A tyrosine, held in a loop between two helices, marks one edge of the binding site on an HTH hxlR-type domain-containing protein from Methanobrevibacter. Beside it lies a largely nonpolar helical surface, bordered by acidic side chains and a few lysines. The binder is a 63-residue miniprotein that meets this site with two helices and their adjoining loops.

Target sequence: METEDICPVGDTLDLFNRKWIFCILSNIFYGAKHFKEFKELNLDISNHVLSQTLKYMVENGLISKVQDGNKTIYDLTEKGFKANKIIFELACYSLDELKYSSLEDSEKIEIKESYKKTLKLTE

Starting binder sequence: MNLNELSPEEKAIFRASLKPAQDDAIRLLRAHGADVDKPHAGSLVIQMIVQHRAVKAVRKAMQ

Backbone model:
């Protein structure tokens, strides 16, 4: 009953309403798992913003935080993994329809194919 | 590509490629009228371009 009164698309947009969230999710698909790896892969992110974004993602069930000795490991939950199609389609739309459409067609094709594999969409 | 499967040499090539690829991606966006005066290197598309080019650099070095 109550779920029928909720705007699922709006709730989804609210869930992902952090500047770096899709970048960090994508990093984990690439195999990143430690704070310093996220920092290295996101050249302009501050330590504070990265820490706050990871905390948000854990709190909202997109990633899990596990201790491996003295190191924290971040990994995708099932909920976080299922964002892979969202990430891919947003990226494709941006490449095809926005100002990034100025890339050569051959490079766009290569990027999409590579990214589709990274996001585990090519079984 | 899975970063955990890269050798230390391959990781070094990958990492060395990130900044030049980011600079090129930002230059391309500016040339086509995108407003990048407030850099959003956290942009998914910029990261996508950057990581793809870094992967290519690793593969080329292995040829």
């Amino acid at each position: 009953m109550e779920t029928e009164d909720i705007c699922p698309v709006g709730d989804t947009l609210d869930l992902f309403n952090r500047k770096w969230i899709f970048c960090i999710l994508s990093n984990i698909f690439y195999g990143a798992k430690h704070f310093k790896e996220f920092k290295e892969l996101n050249l302009d992110i501050s330590n504070h913003v990265l820490s706050q974004t990871l905390k948000y993602m854990v709190e909202n069930g997109l990633i899990s935080k596990v201790q491996d000795g003295n190191k924290t490991i971040y990994d995708l939950t099932e909920k976080g993994f299922k964002a892979n199609k969202i990430i891919f389609e947003l990226a494709c739309y941006s490449l095809d329809e926005l100002k990034y459409s100025s890339l050569e067609d051959s490079e766009k094709i290569e990027i999409k194919e590579s990214y589709k594999k990274t996001l585990k969409l090519t079984e | 590509m899975n970063l955990n499967e890269l050798s230390p040499e391959e990781k070094a090539i990958f990492r060395a490629s990130l900044k030049p690829a980011q600079d090129d991606a930002i230059r391309l966006l500016r040339a086509h009228g995108a407003d990048v005066d407030k850099p959003h290197a956290g942009s998914l598309v910029i990261q996508m371009i950057v990581q793809h080019r870094a992967v290519k650099a690793v593969r080329k070095a292995m040829q």

None of these binders was made or assayed, so all structures and binding effects are predictions. Each variant is compared with the parent sequence, the best design at that point. Mutations are always in the binder, and target residues are identified as such.

The first variant is A41D/H52F. Loop residue A41 has no steady partner, while H52, in the second helix, rests against target E110 and I111. Against the parent sequence, the variant ties on predicted affinity and is set aside. D41 reaches target K19 and F52 adds target S114, but these extra contacts apparently bring little.

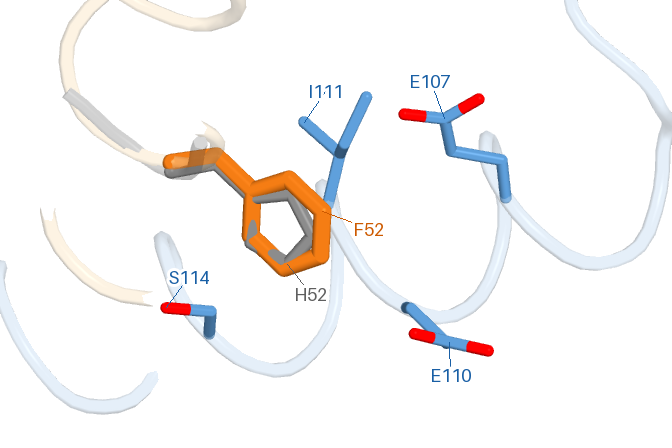
H52F beside target E110, I111 and S114, with the old side chain gray, the new one orange and target residues blue. Dashes in these pictures mark polar contacts in a single prediction; the discussion ignores those that don't recur across predictions.

A41G/K56I changes the same alanine along with K56, which forms a salt bridge from the second helix to target E110. Our model suggests that the pair has little effect on recognition, so the parent stands. G41 only grazes the target and I56 has no steady contact, implying that this salt bridge is dispensable.

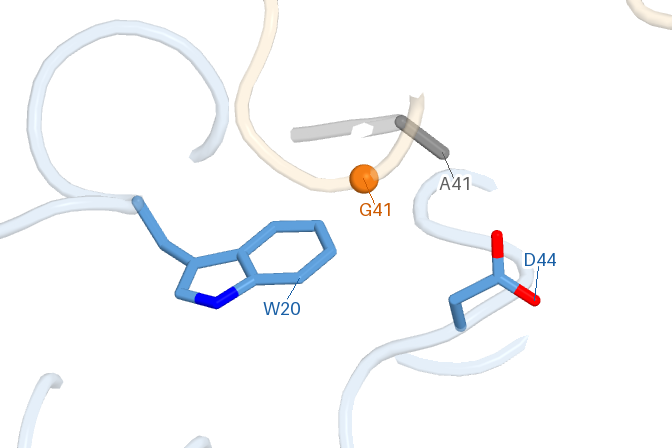
A41G with target W20 and D44.

In H32K/I46F, the first-helix histidine lies against target S102, and the second-helix isoleucine has no lasting contact. The predicted result is a large improvement, and the variant becomes the parent sequence. K32 keeps target S102 and pairs with target E104, while F46 meets the loop tyrosine, target Y100. Elsewhere, binder M1 and F14 settle against target Y30. Charge pairing and added packing along the same target loop may both help, although their shares cannot be separated.

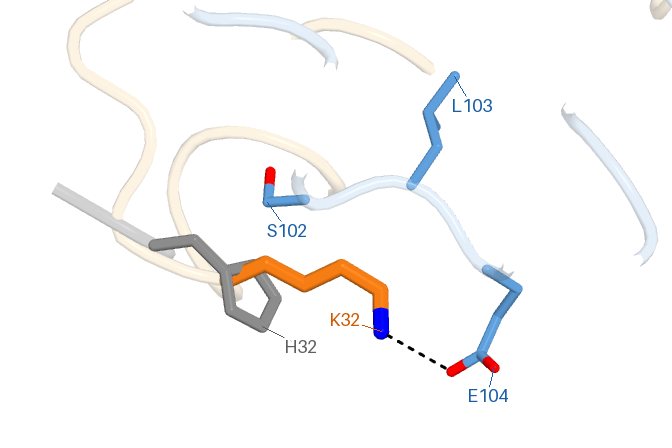
H32K with target S102, L103 and E104, the old binder superposed on the new pose.

N4T/K19I replaces an N-terminal loop asparagine that hydrogen-bonds to the backbone of target G31 and a first-helix lysine that brushes target L43. The variant loses to the parent sequence on predicted affinity and is dropped. I19 packs against target L43, but T4 lacks the hydrogen bond, and binder M1 releases target Y30 and T118. The rearranged N-terminus may cost more than the isoleucine returns.

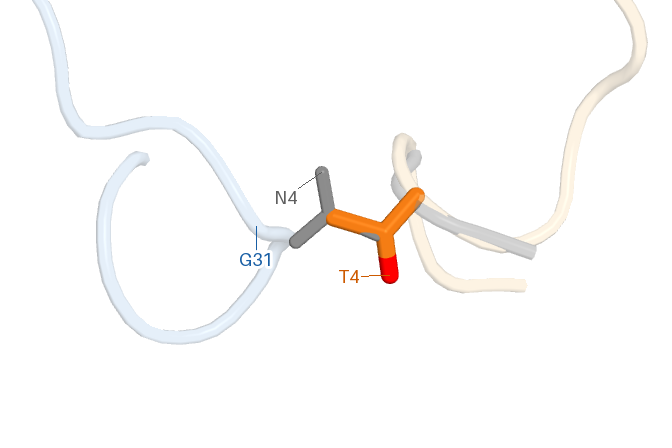
N4T beside target G31.

R15N/R53K alters an arginine in each helix, salt-bridged to target E40 and E107, respectively. Our model suggests that these mutations hinder recognition, and neither is kept. Both new side chains barely reach their glutamates. Lysine preserves the charge at position 53, so arginine's reach and forked hydrogen bonding may matter there, though the loss at position 15 could also account for the result.

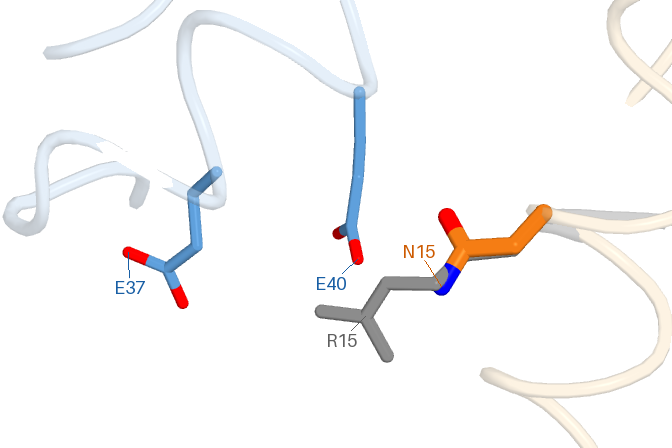
R15N with target E37 and E40.

L44E/V45R changes the start of the second helix, where L44 contacts target F22, C23 and I87, and V45 contacts target A91, S94, L95 and Y100. In summary, the prediction is a large setback, and the parent is retained. The variant cannot be placed reliably on the target, so its contacts are unknown. The likely cause is the cost of stripping water from charged groups on a mostly nonpolar surface.

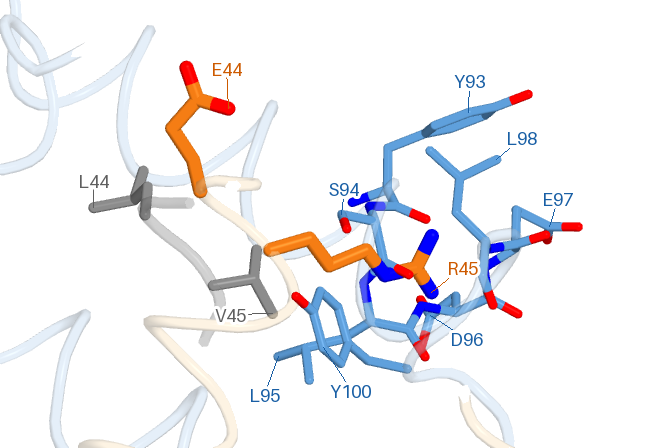
L44E/V45R overlaid on the parent's pose, near target S94, L95 and Y100.

N4D/R53E puts acids in place of the asparagine bonded to target G31 and the arginine paired with target E107. Against the parent sequence, it loses heavily on computed affinity and is discarded. D4 finds a salt bridge with target K33, but binder M1 loses its hold and E53 has no steady partner. An acid probably suits position 53 poorly because the facing target residue is also negative.

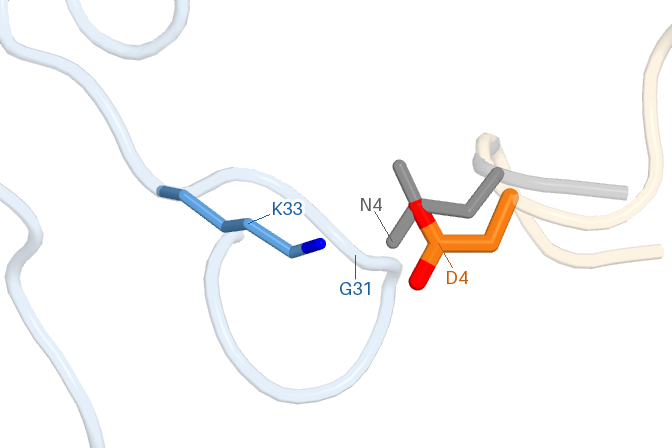
N4D with target G31 and K33.

K19R/P39S changes two marginal contacts: binder K19 skims target L43, and P39, in the loop between the helices, skims target D44. Our model suggests that the pair enhances recognition, and it is carried forward. R19 lies along target L43 and forms a salt bridge with target D44, while S39 makes a backbone hydrogen bond to target K19. Binder D35 gains another to target K99. Both the longer cation and a loop freed of proline could contribute.

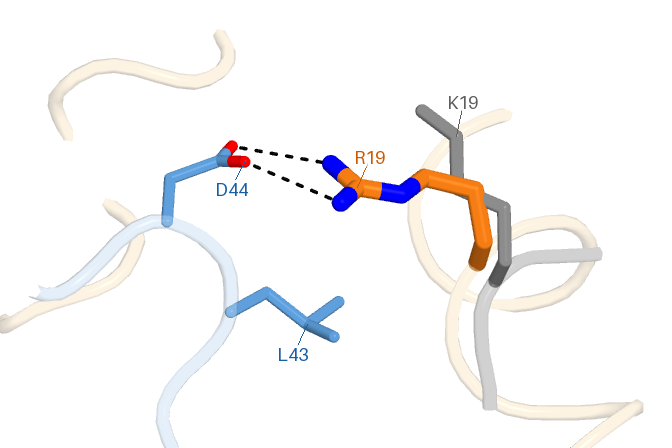
K19R with target L43 and D44.

D35Y/Q51V replaces that loop aspartate and a second-helix glutamine that now hydrogen-bonds to target Y115. The modelled outcome is a setback, leaving the parent unchanged. Y35 hardly meets target K99, and V51 rests on target Y30 with no bond to target Y115. Nonpolar contact seems a poor substitute for the lost hydrogen bonds.

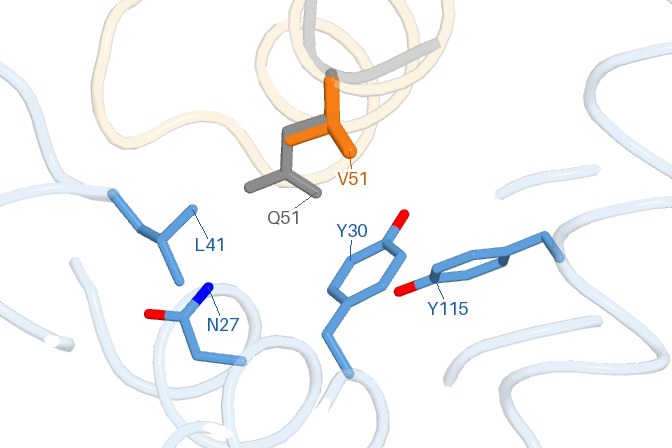
Q51V among target N27, Y30, L41 and Y115.

R15S/R53Y returns to the arginines, with R15 now lying against target E40 and R53 still paired with target E107. The variant trails the parent sequence in predicted affinity and is not kept. S15 scarcely reaches its glutamate, whereas Y53 contacts and hydrogen-bonds to target E107. A neutral hydrogen bond may not replace a charge pair, but again the two positions change together.

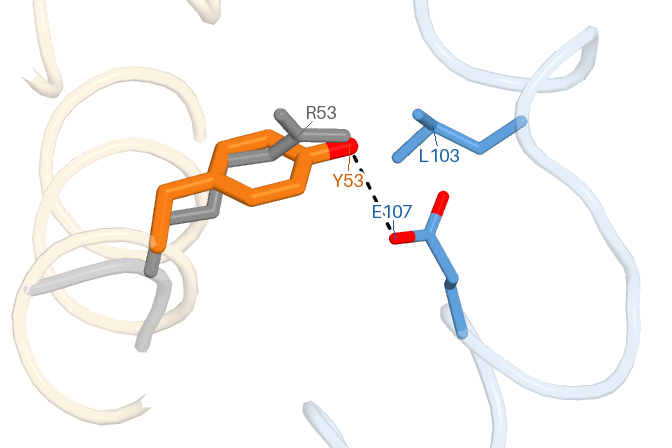
R53Y with target L103 and E107.

In S43D/M48Y, the loop serine hydrogen-bonds to target Y100, and the second-helix methionine sits against target A91, I111 and Y115. Our model suggests improved recognition, and both mutations enter the parent sequence. D43 keeps the hydrogen bond, and Y48 contacts target I111 and Y115. A carboxylate may accept the tyrosine's hydrogen bond more strongly, but the contacts alone do not explain the gain.

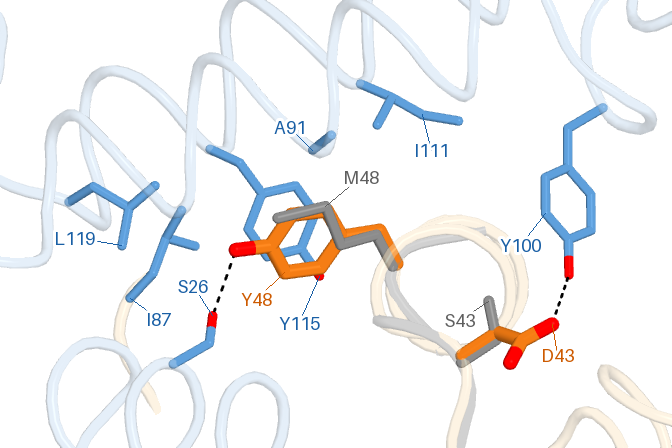
S43D/M48Y with target A91, Y100, I111 and Y115.

V36L/F46Q alters two residues that lean on target Y100, of which loop residue V36 also touches target K99. The prediction amounts to a large setback, and the variant is rejected. L36 retains only the tyrosine, Q46 scarcely contacts it, and binder D35 loses its bond to target K99. Looser packing around this target loop is a plausible cause.

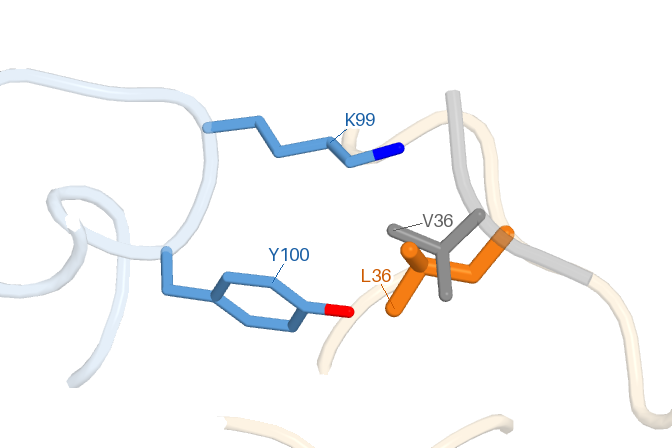
V36L with target K99 and Y100.

H40E/K56H replaces a loop histidine that rests on and hydrogen-bonds to target K99, together with the lysine paired with target E110. Against the parent sequence, it loses on modelled affinity and is dropped. E40 forms a salt bridge with target K99 and bonds to target Y100, while binder D43 loses its own bond to that tyrosine. H56 only grazes target E110. Because removing K56 is tolerated in A41G/K56I, the rearranged loop network is the likelier cause.

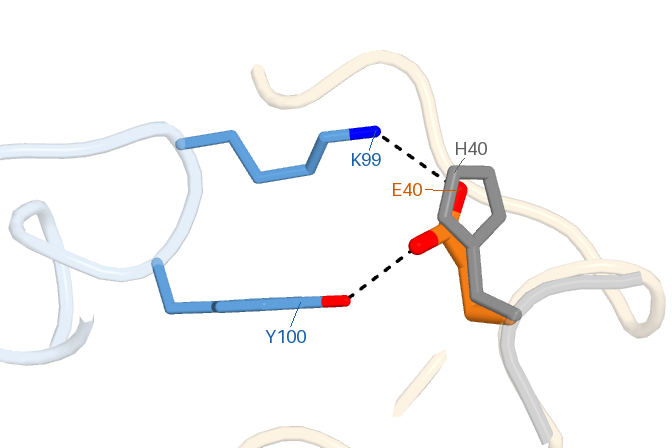
H40E with target K99 and Y100.

L28D/K32R changes the first helix, where L28 brushes target L103 and K32 engages target S102 and E104. Our model suggests essentially unchanged recognition, so the parent stays. R32 keeps the salt bridge, bonds to the backbone of target S102 and contacts target L103, but D28 sits near the like charge of target E107. A gain and a penalty may cancel.

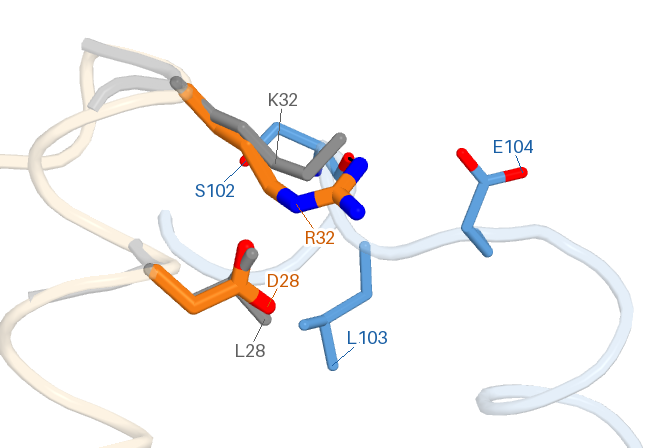
L28D/K32R with target S102, L103 and E104.

In N4H/Q47L, the asparagine now only skims target G31, whereas the second-helix glutamine touches target C23 and hydrogen-bonds to target N27 and N42. The computed verdict is a setback, and neither mutation is retained. H4 bonds to the backbone of target G31, and L47 keeps only target C23. The loss probably reflects the glutamine's amide bonds, which leucine cannot supply.

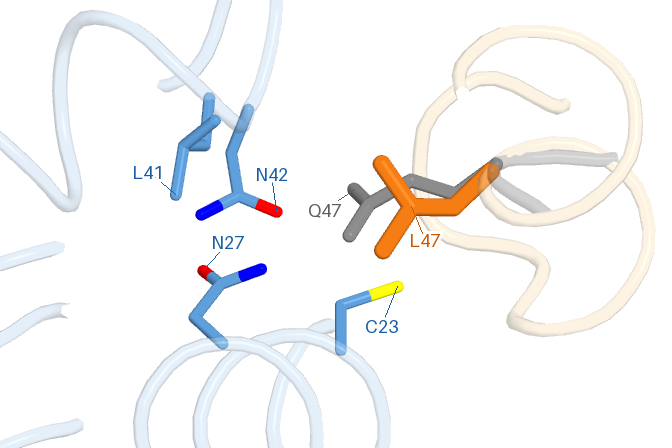
Q47L among target C23, N27, L41 and N42.

L28Y/F46V enlarges the leucine near target L103 and shrinks the phenylalanine on target Y100. It falls far behind the parent sequence in predicted affinity and is discarded. Y28 hydrogen-bonds to target E107 and V46 still touches target Y100, but binder F14 and A41 lose target Y30 and W20, respectively. The binder may shift to accommodate the new ring, or the β-branched valine may suit its helix poorly; the contacts do not settle this.

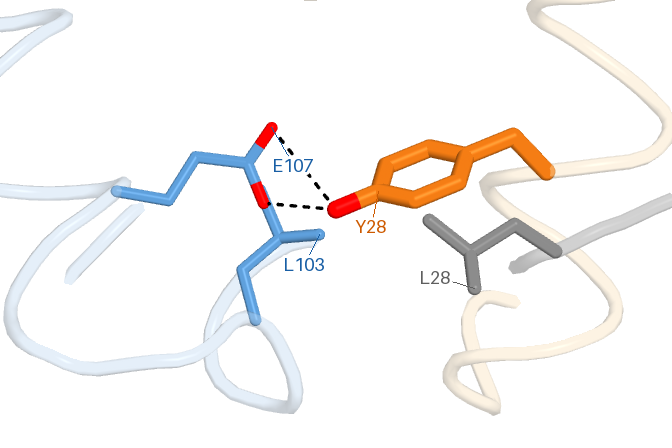
L28Y with target L103 and E107.

R19H/V45I changes the arginine that engages target L43 and D44 and the valine seated among target A91, S94, L95 and Y100. Our model suggests that the pair greatly hinders recognition, and the parent is kept. H19 lacks the salt bridge, I45 trades target S94 and L95 for Y115, and binder I49 and H52 lose contacts farther along the helix. The extra methylene may displace that helix, compounding the lost charge pair.

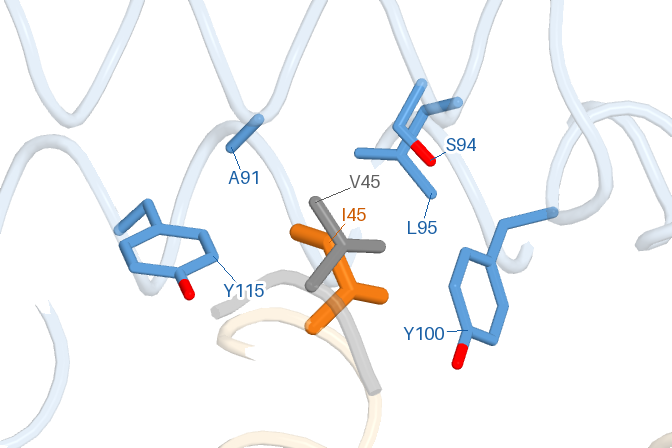
V45I among target A91, S94, L95, Y100 and Y115.

F46N/Y48L removes two aromatic rings, one against target Y100 and the other against target I111 and Y115. The predicted change is neutral, and the parent stands. N46 and L48 keep the same partners, although a few contacts elsewhere lapse. Neither ring appears essential, which cautions against blaming the losses of V36L/F46Q and L28Y/F46V simply on the missing phenylalanine.

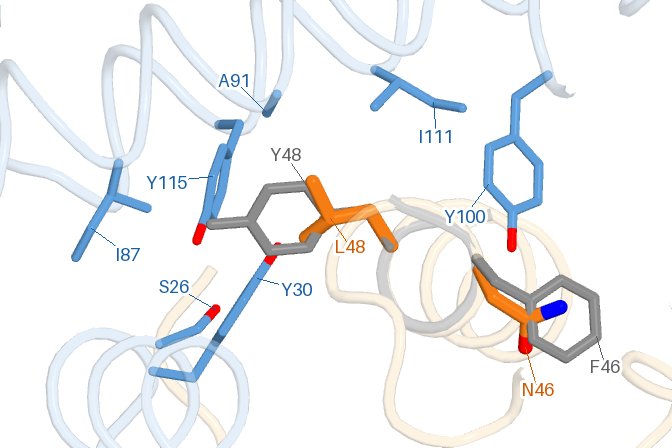
F46N/Y48L with target Y100, I111 and Y115.

The best design overall carries K19R/H32K/P39S/S43D/I46F/M48Y. It has a confidently modelled interface and is predicted to bind far better than the starting sequence.

Final binder sequence: MNLNELSPEEKAIFRASLRPAQDDAIRLLRAKGADVDKSHAGDLVFQYIVQHRAVKAVRKAMQ

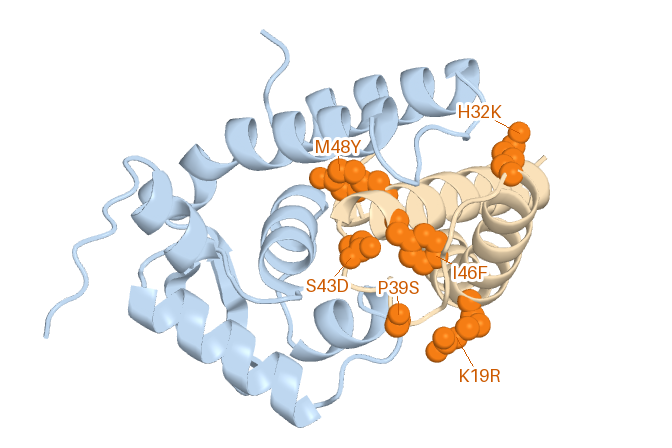
The whole final complex, with the target pale blue, the binder pale orange and side chains that differ from the start as orange spheres.

Because every variant pairs two mutations, the preferences of single positions remain inferences. At the center, the predictions favor nonpolar side chains of fitting size: binder L44 against target F22 and I87, and the compact V45 against target A91, S94, L95 and Y100. Next to them, binder Q47 supplies an amide for target N27 and N42, and position 48 covers target I111 and Y115 with either tyrosine or leucine. Around target K99 and Y100, the favored arrangement combines binder V36 with hydrogen bonds from D35, H40 and D43. Position 46 accepts phenylalanine or, at least alongside L48, asparagine.

At the acidic rim, the predictions favor long cations: arginines at binder positions 15, 19 and 53 for target E40, D44 and E107, and lysine or arginine at 32 for target E104. Binder positions 41, 52 and 56 appear more permissive. The changes to avoid are charges at 44 and 45, extra bulk at 36 or 45, an acid at 40 or 53, shorter replacements for the rim arginines, and nonpolar substitutes for the glutamines at 47 and 51.